Editing a nanobody against ATP synthase epsilon chain

Target, the ATP synthase epsilon chain from Maricaulales: MTDKLHFSLVSPEKELFSGNVDSVTVPGSEGDFGVYPEHMPVMTTIRPGAISVMNDDAERRIYIIGGFADVTQEGLTILAEQAVELADLDPAKLAQDITNAEEDVRDADNDDKREAAEENLDTLRSMQSAMNA

Starting nanobody binder, numbered sequentially rather than by an antibody scheme: QVQLQESGGGLVQAGGSLRLSCAASGSISSFDAVGWYRQAPGKQRELVAVIFRTIIYYADSVKGRFTISRDNAKNTVYLQMDSLRPEDTAVYYCNAQSVRRPEDNYWGQGTQVTVSS

The structures and binding effects described here may be plausible, but all are computed predictions, not measurements.

1. What does Tyr57→Gly/Pro102→His do to the starting binder, which serves as the first parent? Prediction: The pair is expected to reduce affinity. In the parent, Tyr57 in CDR2 rests on target Thr77 and Leu79, while Pro102 in CDR3 meets target Ser29 and Glu30. The variant cannot be placed reliably, so its contacts are unknown. Glycine would leave no side chain to cover the target's leucine, but either edit could be responsible. The parent stays.

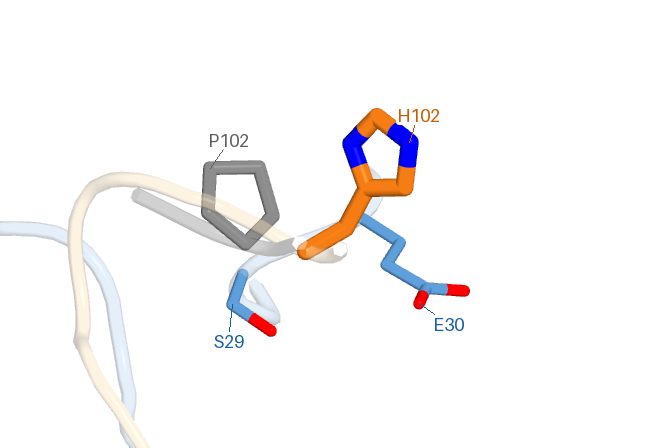
Pro102→His near target Ser29 and Glu30, with the old side chain gray, the new one orange and target residues blue. These views use one predicted model apiece and draw its polar contacts as dashes; only those that persist from model to model count as bonds in the text.

2. How does the binder fare with Phe52→Leu/Tyr57→Leu, both in CDR2? Prediction: Affinity is expected to fall, and neither edit is kept. The parent's Phe52 lies over target Gly66, Gly67 and Phe68. Glycines leave the backbone exposed, offering a surface that a flat ring may cover better than a branched leucine. That is only an inference, since no dependable complex emerges and the binder also loses its Tyr57 ring.

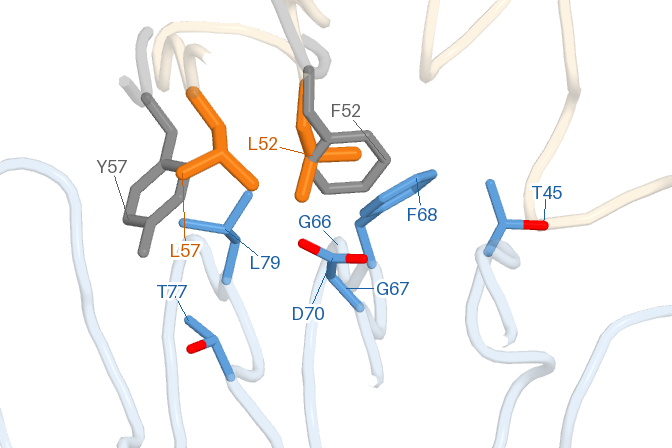
Phe52→Leu/Tyr57→Leu with target Gly66, Gly67, Phe68, Thr77 and Leu79.

3. What follows from Val50→Ala/Tyr57→Met in CDR2? Prediction: These edits are expected to reduce affinity, leaving the parent unchanged. Binder Val50 touches target Phe68, and alanine may be too short to reach it. Methionine is hydrophobic but lacks the broad face that tyrosine presents to target Thr77 and Leu79. The variant's position is too uncertain to check either idea.

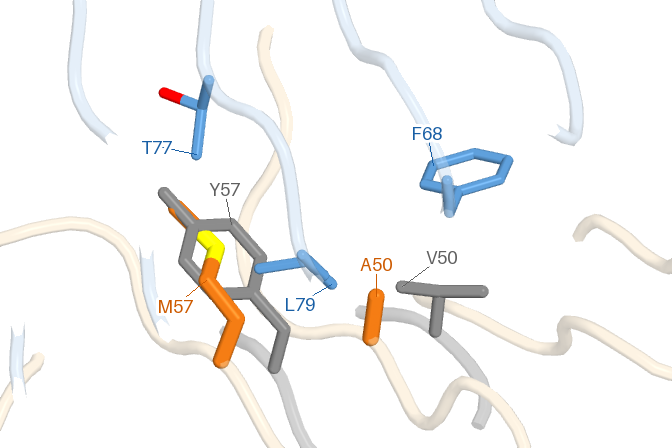
Val50→Ala/Tyr57→Met beside target Phe68, Thr77 and Leu79.

4. What is the effect of Phe52→Ser/Val99→Leu? Prediction: Weaker binding is expected, so both edits are dropped. Small, polar serine replaces the ring covering target Gly66 through Phe68, while leucine lengthens a CDR3 side chain that sits against target Thr45. Losing the ring is a plausible cost, although there is no trustworthy bound structure to show it.

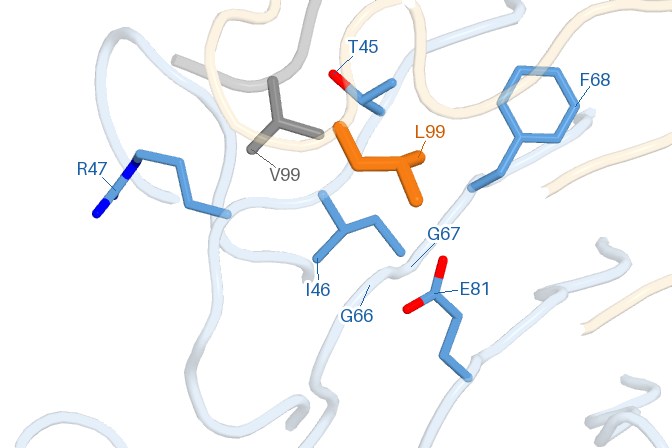
Val99→Leu with target residues including Thr45, Ile46 and Arg47.

5. Does Asp32→Tyr/Ser98→Gln change binding? Prediction: The combination is expected to reduce affinity and is set aside. The parent's Asp32 in CDR1 has no lasting contact with the target, and its Ser98 in CDR3 hydrogen-bonds to target Thr45 through the backbone. With the variant's placement unresolved, the contacts do not explain the result.

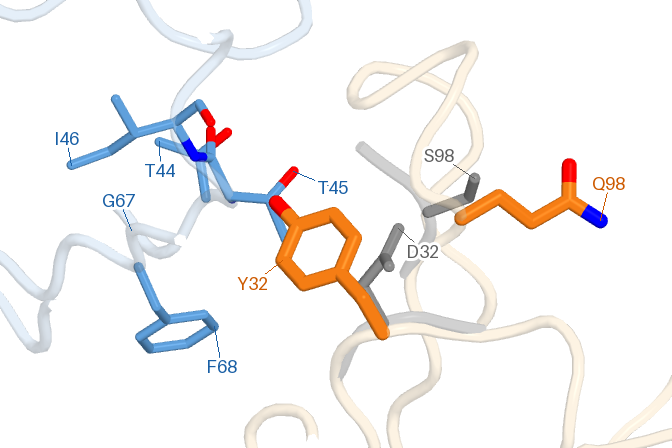
Asp32→Tyr/Ser98→Gln laid onto the parent's pose, near target Thr44, Thr45 and Phe68.

6. What happens with Ala33→Pro/Gln97→Tyr, in CDR1 and CDR3? Prediction: The pair is expected to enhance affinity, and this variant becomes the parent. Binder Pro33 touches target Phe68, as alanine did. At binder position 97, glutamine's hydrogen bond to the backbone of target Thr45 gives way to tyrosine packing against target Met43 and Phe68. An aromatic ring plausibly suits these nonpolar neighbors, and proline may stiffen its loop, but their contributions cannot be separated. The binder also shifts, bringing its Val50 and Phe52 onto target Leu79 and its Glu46 near the like-charged target Glu74. Binder Gln44 leaves target Pro41, and binder Thr54 loses its hydrogen bonding to target Glu81.

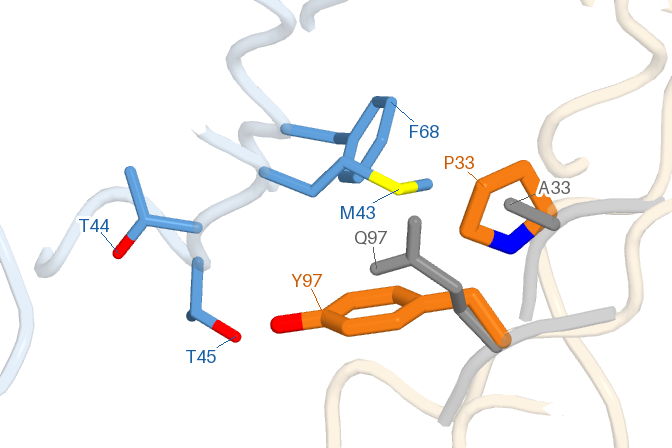
Ala33→Pro/Gln97→Tyr near target Met43, Thr45 and Phe68, with the earlier binder laid onto the variant's pose.

7. How does Ser98→Asn/Val99→Asp in CDR3 compare with this parent? Prediction: It is expected to enhance affinity, and both edits carry forward. Neither residue at binder position 98 engages the target steadily. The parent's Val99 touches target Thr45 and Phe68 and makes a backbone hydrogen bond to that threonine, whereas Asp99 keeps only the threonine packing. Binder Ile55 also loses touch with target Val10. These losses offer no clear reason for the gain.

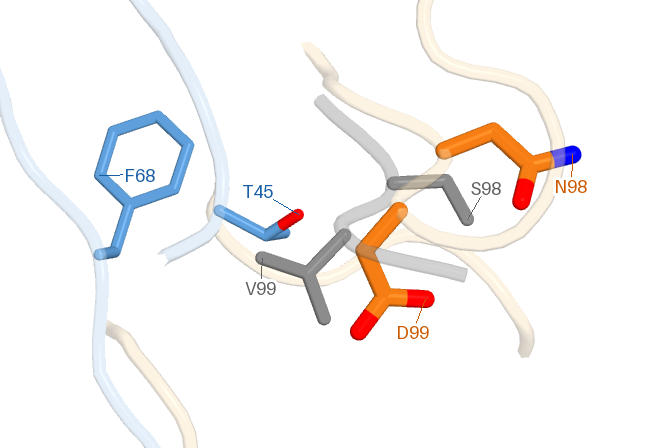
Ser98→Asn/Val99→Asp beside target Thr45 and Phe68.

8. What comes of introducing charges with Tyr57→Asp/Tyr97→Arg? Prediction: This step is expected to reduce affinity sharply, so the parent stands. Binder Tyr57 spans target Val10, Thr77 and Leu79, but aspartate reaches only the leucine. Binder Arg97 still lies against target Met43 and Phe68 and adds a hydrogen bond to the methionine's backbone, while binder Tyr37 gains contact with the same methionine. Burying charges on largely nonpolar surfaces may cost more than these additions return.

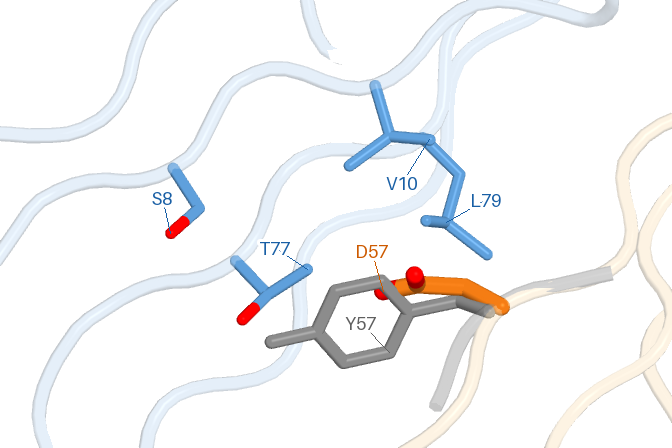
Tyr57→Asp with target Ser8, Val10, Thr77 and Leu79.

9. Where does Phe52→Trp/Tyr97→Leu leave the binder? Prediction: A large drop in affinity is expected, and the edits are discarded. The parent's Phe52 fits against target Gly66, Gly67, Phe68 and Leu79, where tryptophan may be too bulky. Leucine meanwhile removes the ring resting on target Met43 and Phe68. No reliable arrangement is found for the variant, and either change could matter.

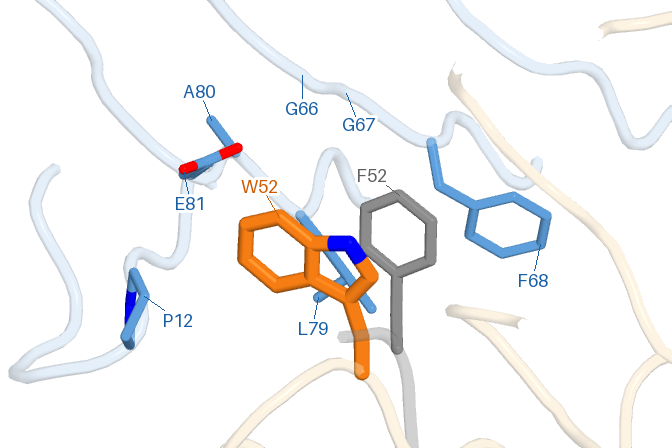
Phe52→Trp among target Gly66, Gly67, Phe68 and Leu79.

10. What results from Phe52→Tyr/Asn105→Arg? Prediction: The edits are expected to reduce affinity and are not retained. Binder Tyr52 preserves phenylalanine's packing and adds a hydrogen bond to the backbone of target Gly67. In CDR3, Asn105 only grazes target Met43, whereas arginine hydrogen-bonds to its backbone. Polar groups must shed water to form such bonds, which may be why the additions bring no net benefit.

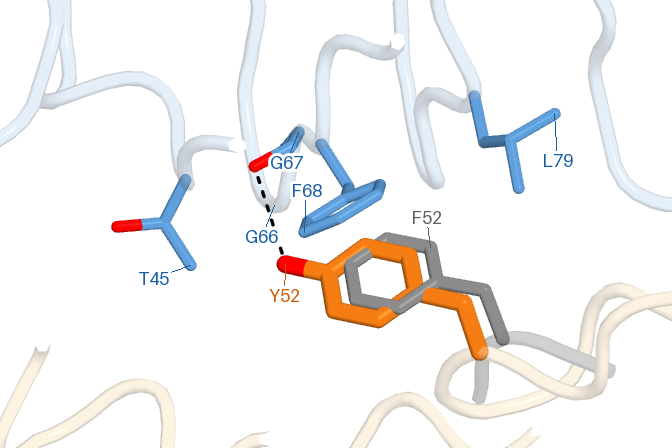
Phe52→Tyr with target Thr45, Gly66, Gly67, Phe68 and Leu79.

11. How does binding respond to Val34→Met/Tyr97→Arg? Prediction: The pair is expected to reduce affinity greatly, and the parent remains. Position 34 in CDR1 makes no stable target contact before or after. Binder Arg97 touches target Met43 and bonds to its backbone but lacks tyrosine's contact with target Phe68, and binder Tyr37 again reaches the methionine. Together with step 8, this suggests that arginine is a poor substitute for the ring, though neither step isolates it.

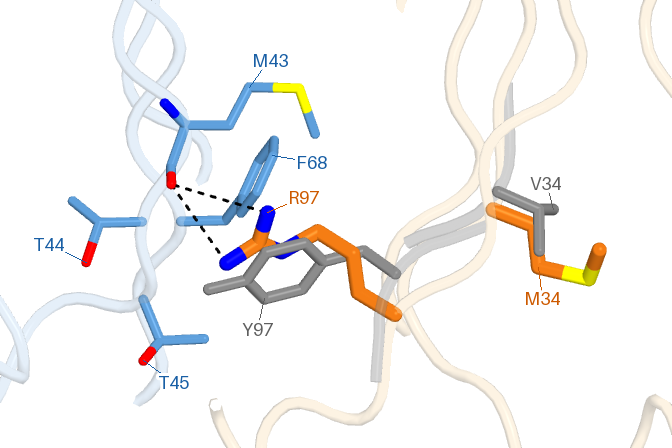
Val34→Met/Tyr97→Arg with target Met43, Thr44, Thr45 and Phe68.

12. What about Pro33→Val/Val34→Met, both in CDR1? Prediction: Reduced affinity is expected, so neither is adopted. Binder Val33 meets target Phe68 as proline does, and binder Met34 has no steady partner on the target. The binder even gains packing, from its Ile55 to target Val10 and from its Tyr97 to target Thr45. The contacts leave the decline unexplained, though altered loop shape or internal packing is possible.

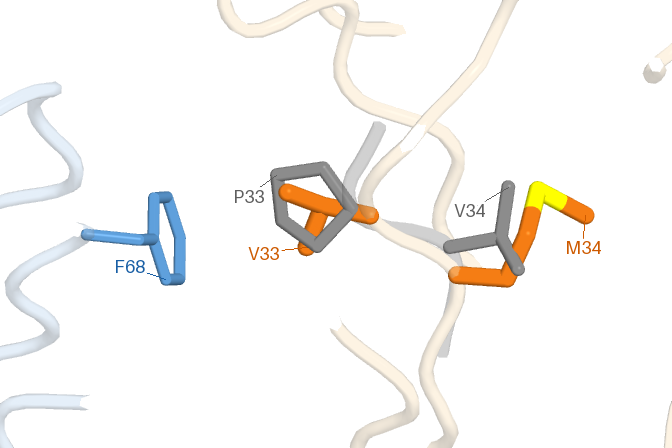
Pro33→Val/Val34→Met near target Phe68.

13. What does Ile55→Tyr/Asp104→Glu bring? Prediction: This step is expected to enhance affinity, making the variant the new parent. In CDR2, Ile55 touches target Ser11, Pro12, Leu79 and Ala80. Tyrosine instead lies against target Pro12 and Glu81 and hydrogen-bonds to the glutamate, so its ring and hydroxyl may suit this mixed surface. Position 104 in CDR3 has no persistent contact in either form, yet a contribution cannot be excluded. As the binder shifts, its framework Arg45 forms a salt bridge with target Asp70, its Leu47 reaches target Leu79, and its Gln44 moves from target Gln73 to Glu74. Binder Tyr37 gives up its packing and hydrogen bond with target Asp70.

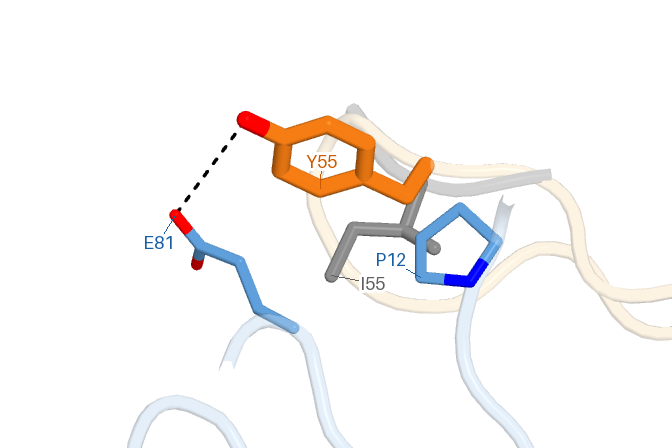
Ile55→Tyr beside target Pro12 and Glu81, with the earlier binder laid onto the variant's pose.

14. How does this parent respond to Phe52→Trp/Tyr58→Thr in CDR2? Prediction: The edits are expected to reduce affinity substantially and are left behind. Binder Phe52 now sits against target Thr45, Gly67 and Phe68, while binder Tyr58 merely brushes target Val10. The variant has no well-defined binding position. Crowding by tryptophan would fit both this result and step 9, although each includes another edit.

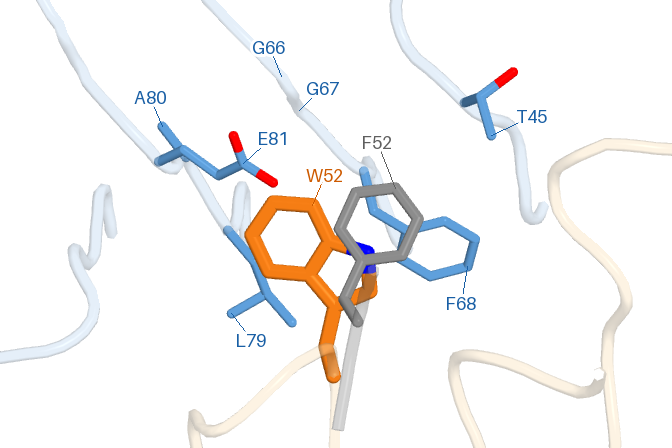
Phe52→Trp near target Thr45, Gly67, Phe68 and Leu79.

15. What is the outcome of Val50→Gly/Ile56→Arg, also in CDR2? Prediction: Much weaker binding is expected, and the parent is kept. Its Val50 rests on target Leu79, and its Ile56 makes only glancing contact with target Pro12. Glycine removes a nonpolar side chain and may loosen the backbone, while arginine adds bulk and charge. Without a credible complex, the cause remains uncertain.

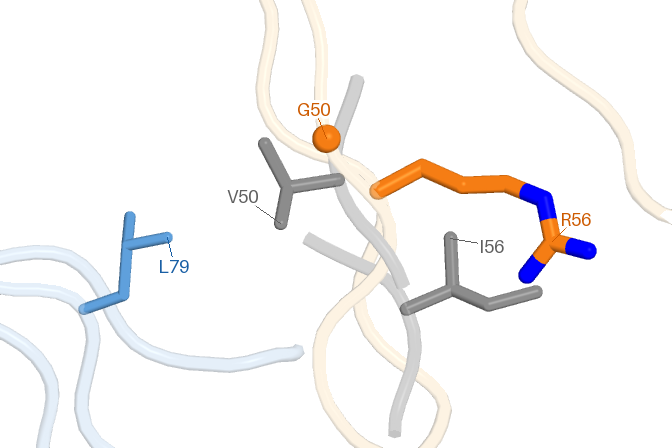
Val50→Gly/Ile56→Arg with target Leu79.

16. Which way does Phe52→Leu/Asn95→Trp move affinity? Prediction: It is expected to reduce affinity, so the parent holds. Binder Leu52 touches target Gly66, Gly67 and Leu79, giving up the ring's contacts with target Thr45 and Phe68. In CDR3, Trp95 lies against target Met43 and Phe68, where asparagine scarcely reached the methionine. The binder repositions: its Pro33 meets target Thr45, its Arg45 bonds to the backbone of target Val42, and its Gln44 returns from target Glu74 to Gln73. Its Leu47 and Tyr57 lose target Leu79 and Ser11, respectively. The new packing may come at the expense of the overall fit.

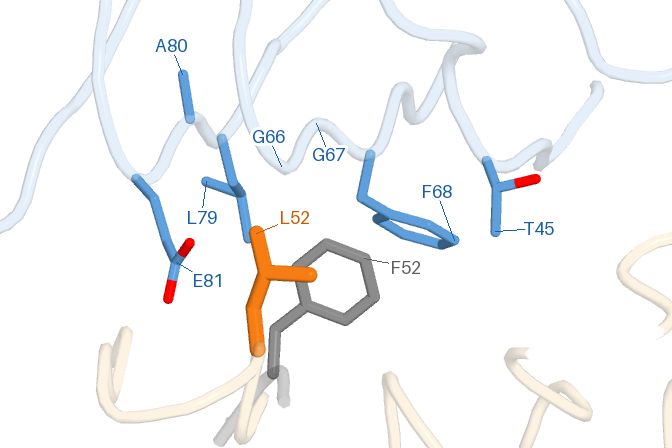
Phe52→Leu among target Thr45, Gly66, Gly67, Phe68 and Leu79.

17. What happens when CDR3 receives Tyr97→Arg/Asp99→Val? Prediction: A steep reduction in affinity is expected, and neither edit is taken up. The parent's Tyr97 covers target Met43 and Phe68, and its Asp99 now both touches and hydrogen-bonds to target Thr45. Valine's side chain cannot make that bond, and arginine again replaces a ring with a charge. Both are plausible costs, but the variant cannot be positioned with confidence.

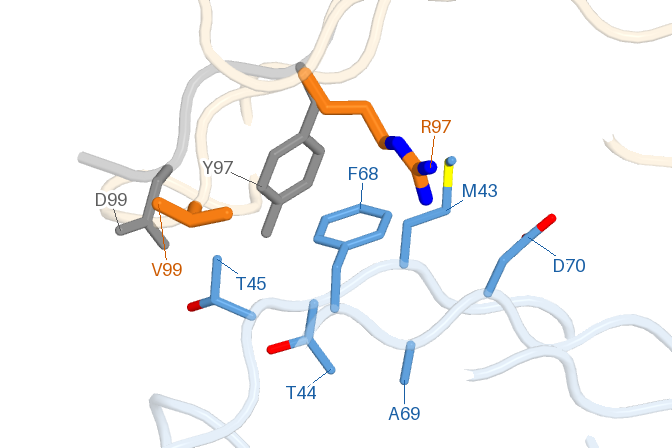
Tyr97→Arg/Asp99→Val laid onto the parent's pose, near target Met43, Thr45 and Phe68.

18. How does Phe52→Leu/Tyr57→Lys fare? Prediction: The pair is expected to reduce affinity markedly, leaving the parent in place. Binder Tyr57 lies across target Val10, Ser11, Pro12, Leu79 and Ala80 and hydrogen-bonds to the backbone of target Glu81. Flexible, charged lysine seems unlikely to reproduce that fit, and leucine removes the ring beside target Gly67 and Phe68. The variant's own contacts cannot be established.

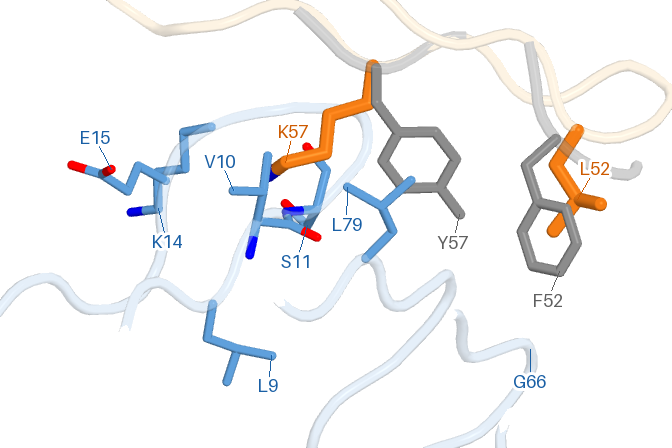
Phe52→Leu/Tyr57→Lys laid onto the parent's pose, with target Val10, Ser11, Gly66 and Leu79.

The best design overall comes from step 13 and carries Ala33→Pro/Ile55→Tyr/Gln97→Tyr/Ser98→Asn/Val99→Asp/Asp104→Glu. Together these edits are expected to enhance affinity greatly over the start, and the interface is modelled with moderate confidence.

Its sequence: QVQLQESGGGLVQAGGSLRLSCAASGSISSFDPVGWYRQAPGKQRELVAVIFRTYIYYADSVKGRFTISRDNAKNTVYLQMDSLRPEDTAVYYCNAYNDRRPEENYWGQGTQVTVSS

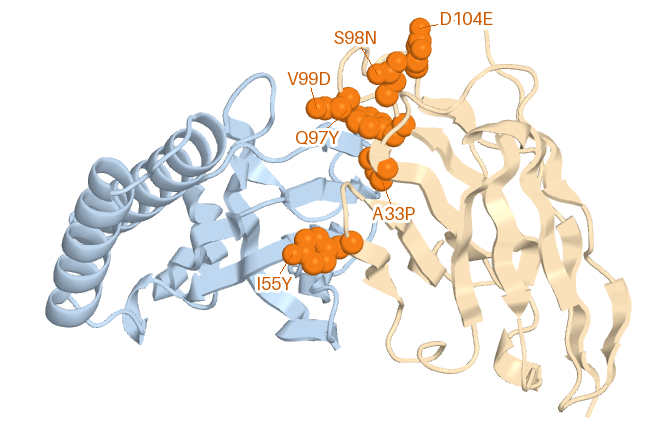
The whole final complex, with the target pale blue, the binder pale orange and side chains that differ from the start as orange spheres.

Against this target, the predictions favor aromatic side chains spread over the strands bearing target Met43, Phe68 and Leu79. On the binder, that means phenylalanine at 52 against target Gly67 and Phe68, tyrosine at 97 against target Met43 and Phe68, and tyrosine at 57 across target Val10, Pro12 and Leu79. Compact nonpolar residues fill in around them, with binder Pro33 on target Phe68 and binder Leu47 and Val50 on target Leu79. The favored polar pairings include binder Tyr55 with target Glu81, binder Asp99 with target Thr45, and framework Arg45 with target Asp70.

The predictions disfavor designs that shrink or enlarge binder Phe52, trim binder Val50, or replace binder Tyr57 or Tyr97 with charged or aliphatic side chains. Because the edits came in pairs, these preferences are inferred from recurring patterns. They favor preserving the fit of the rings, since an added hydrogen bond or contact does not by itself ensure higher predicted affinity.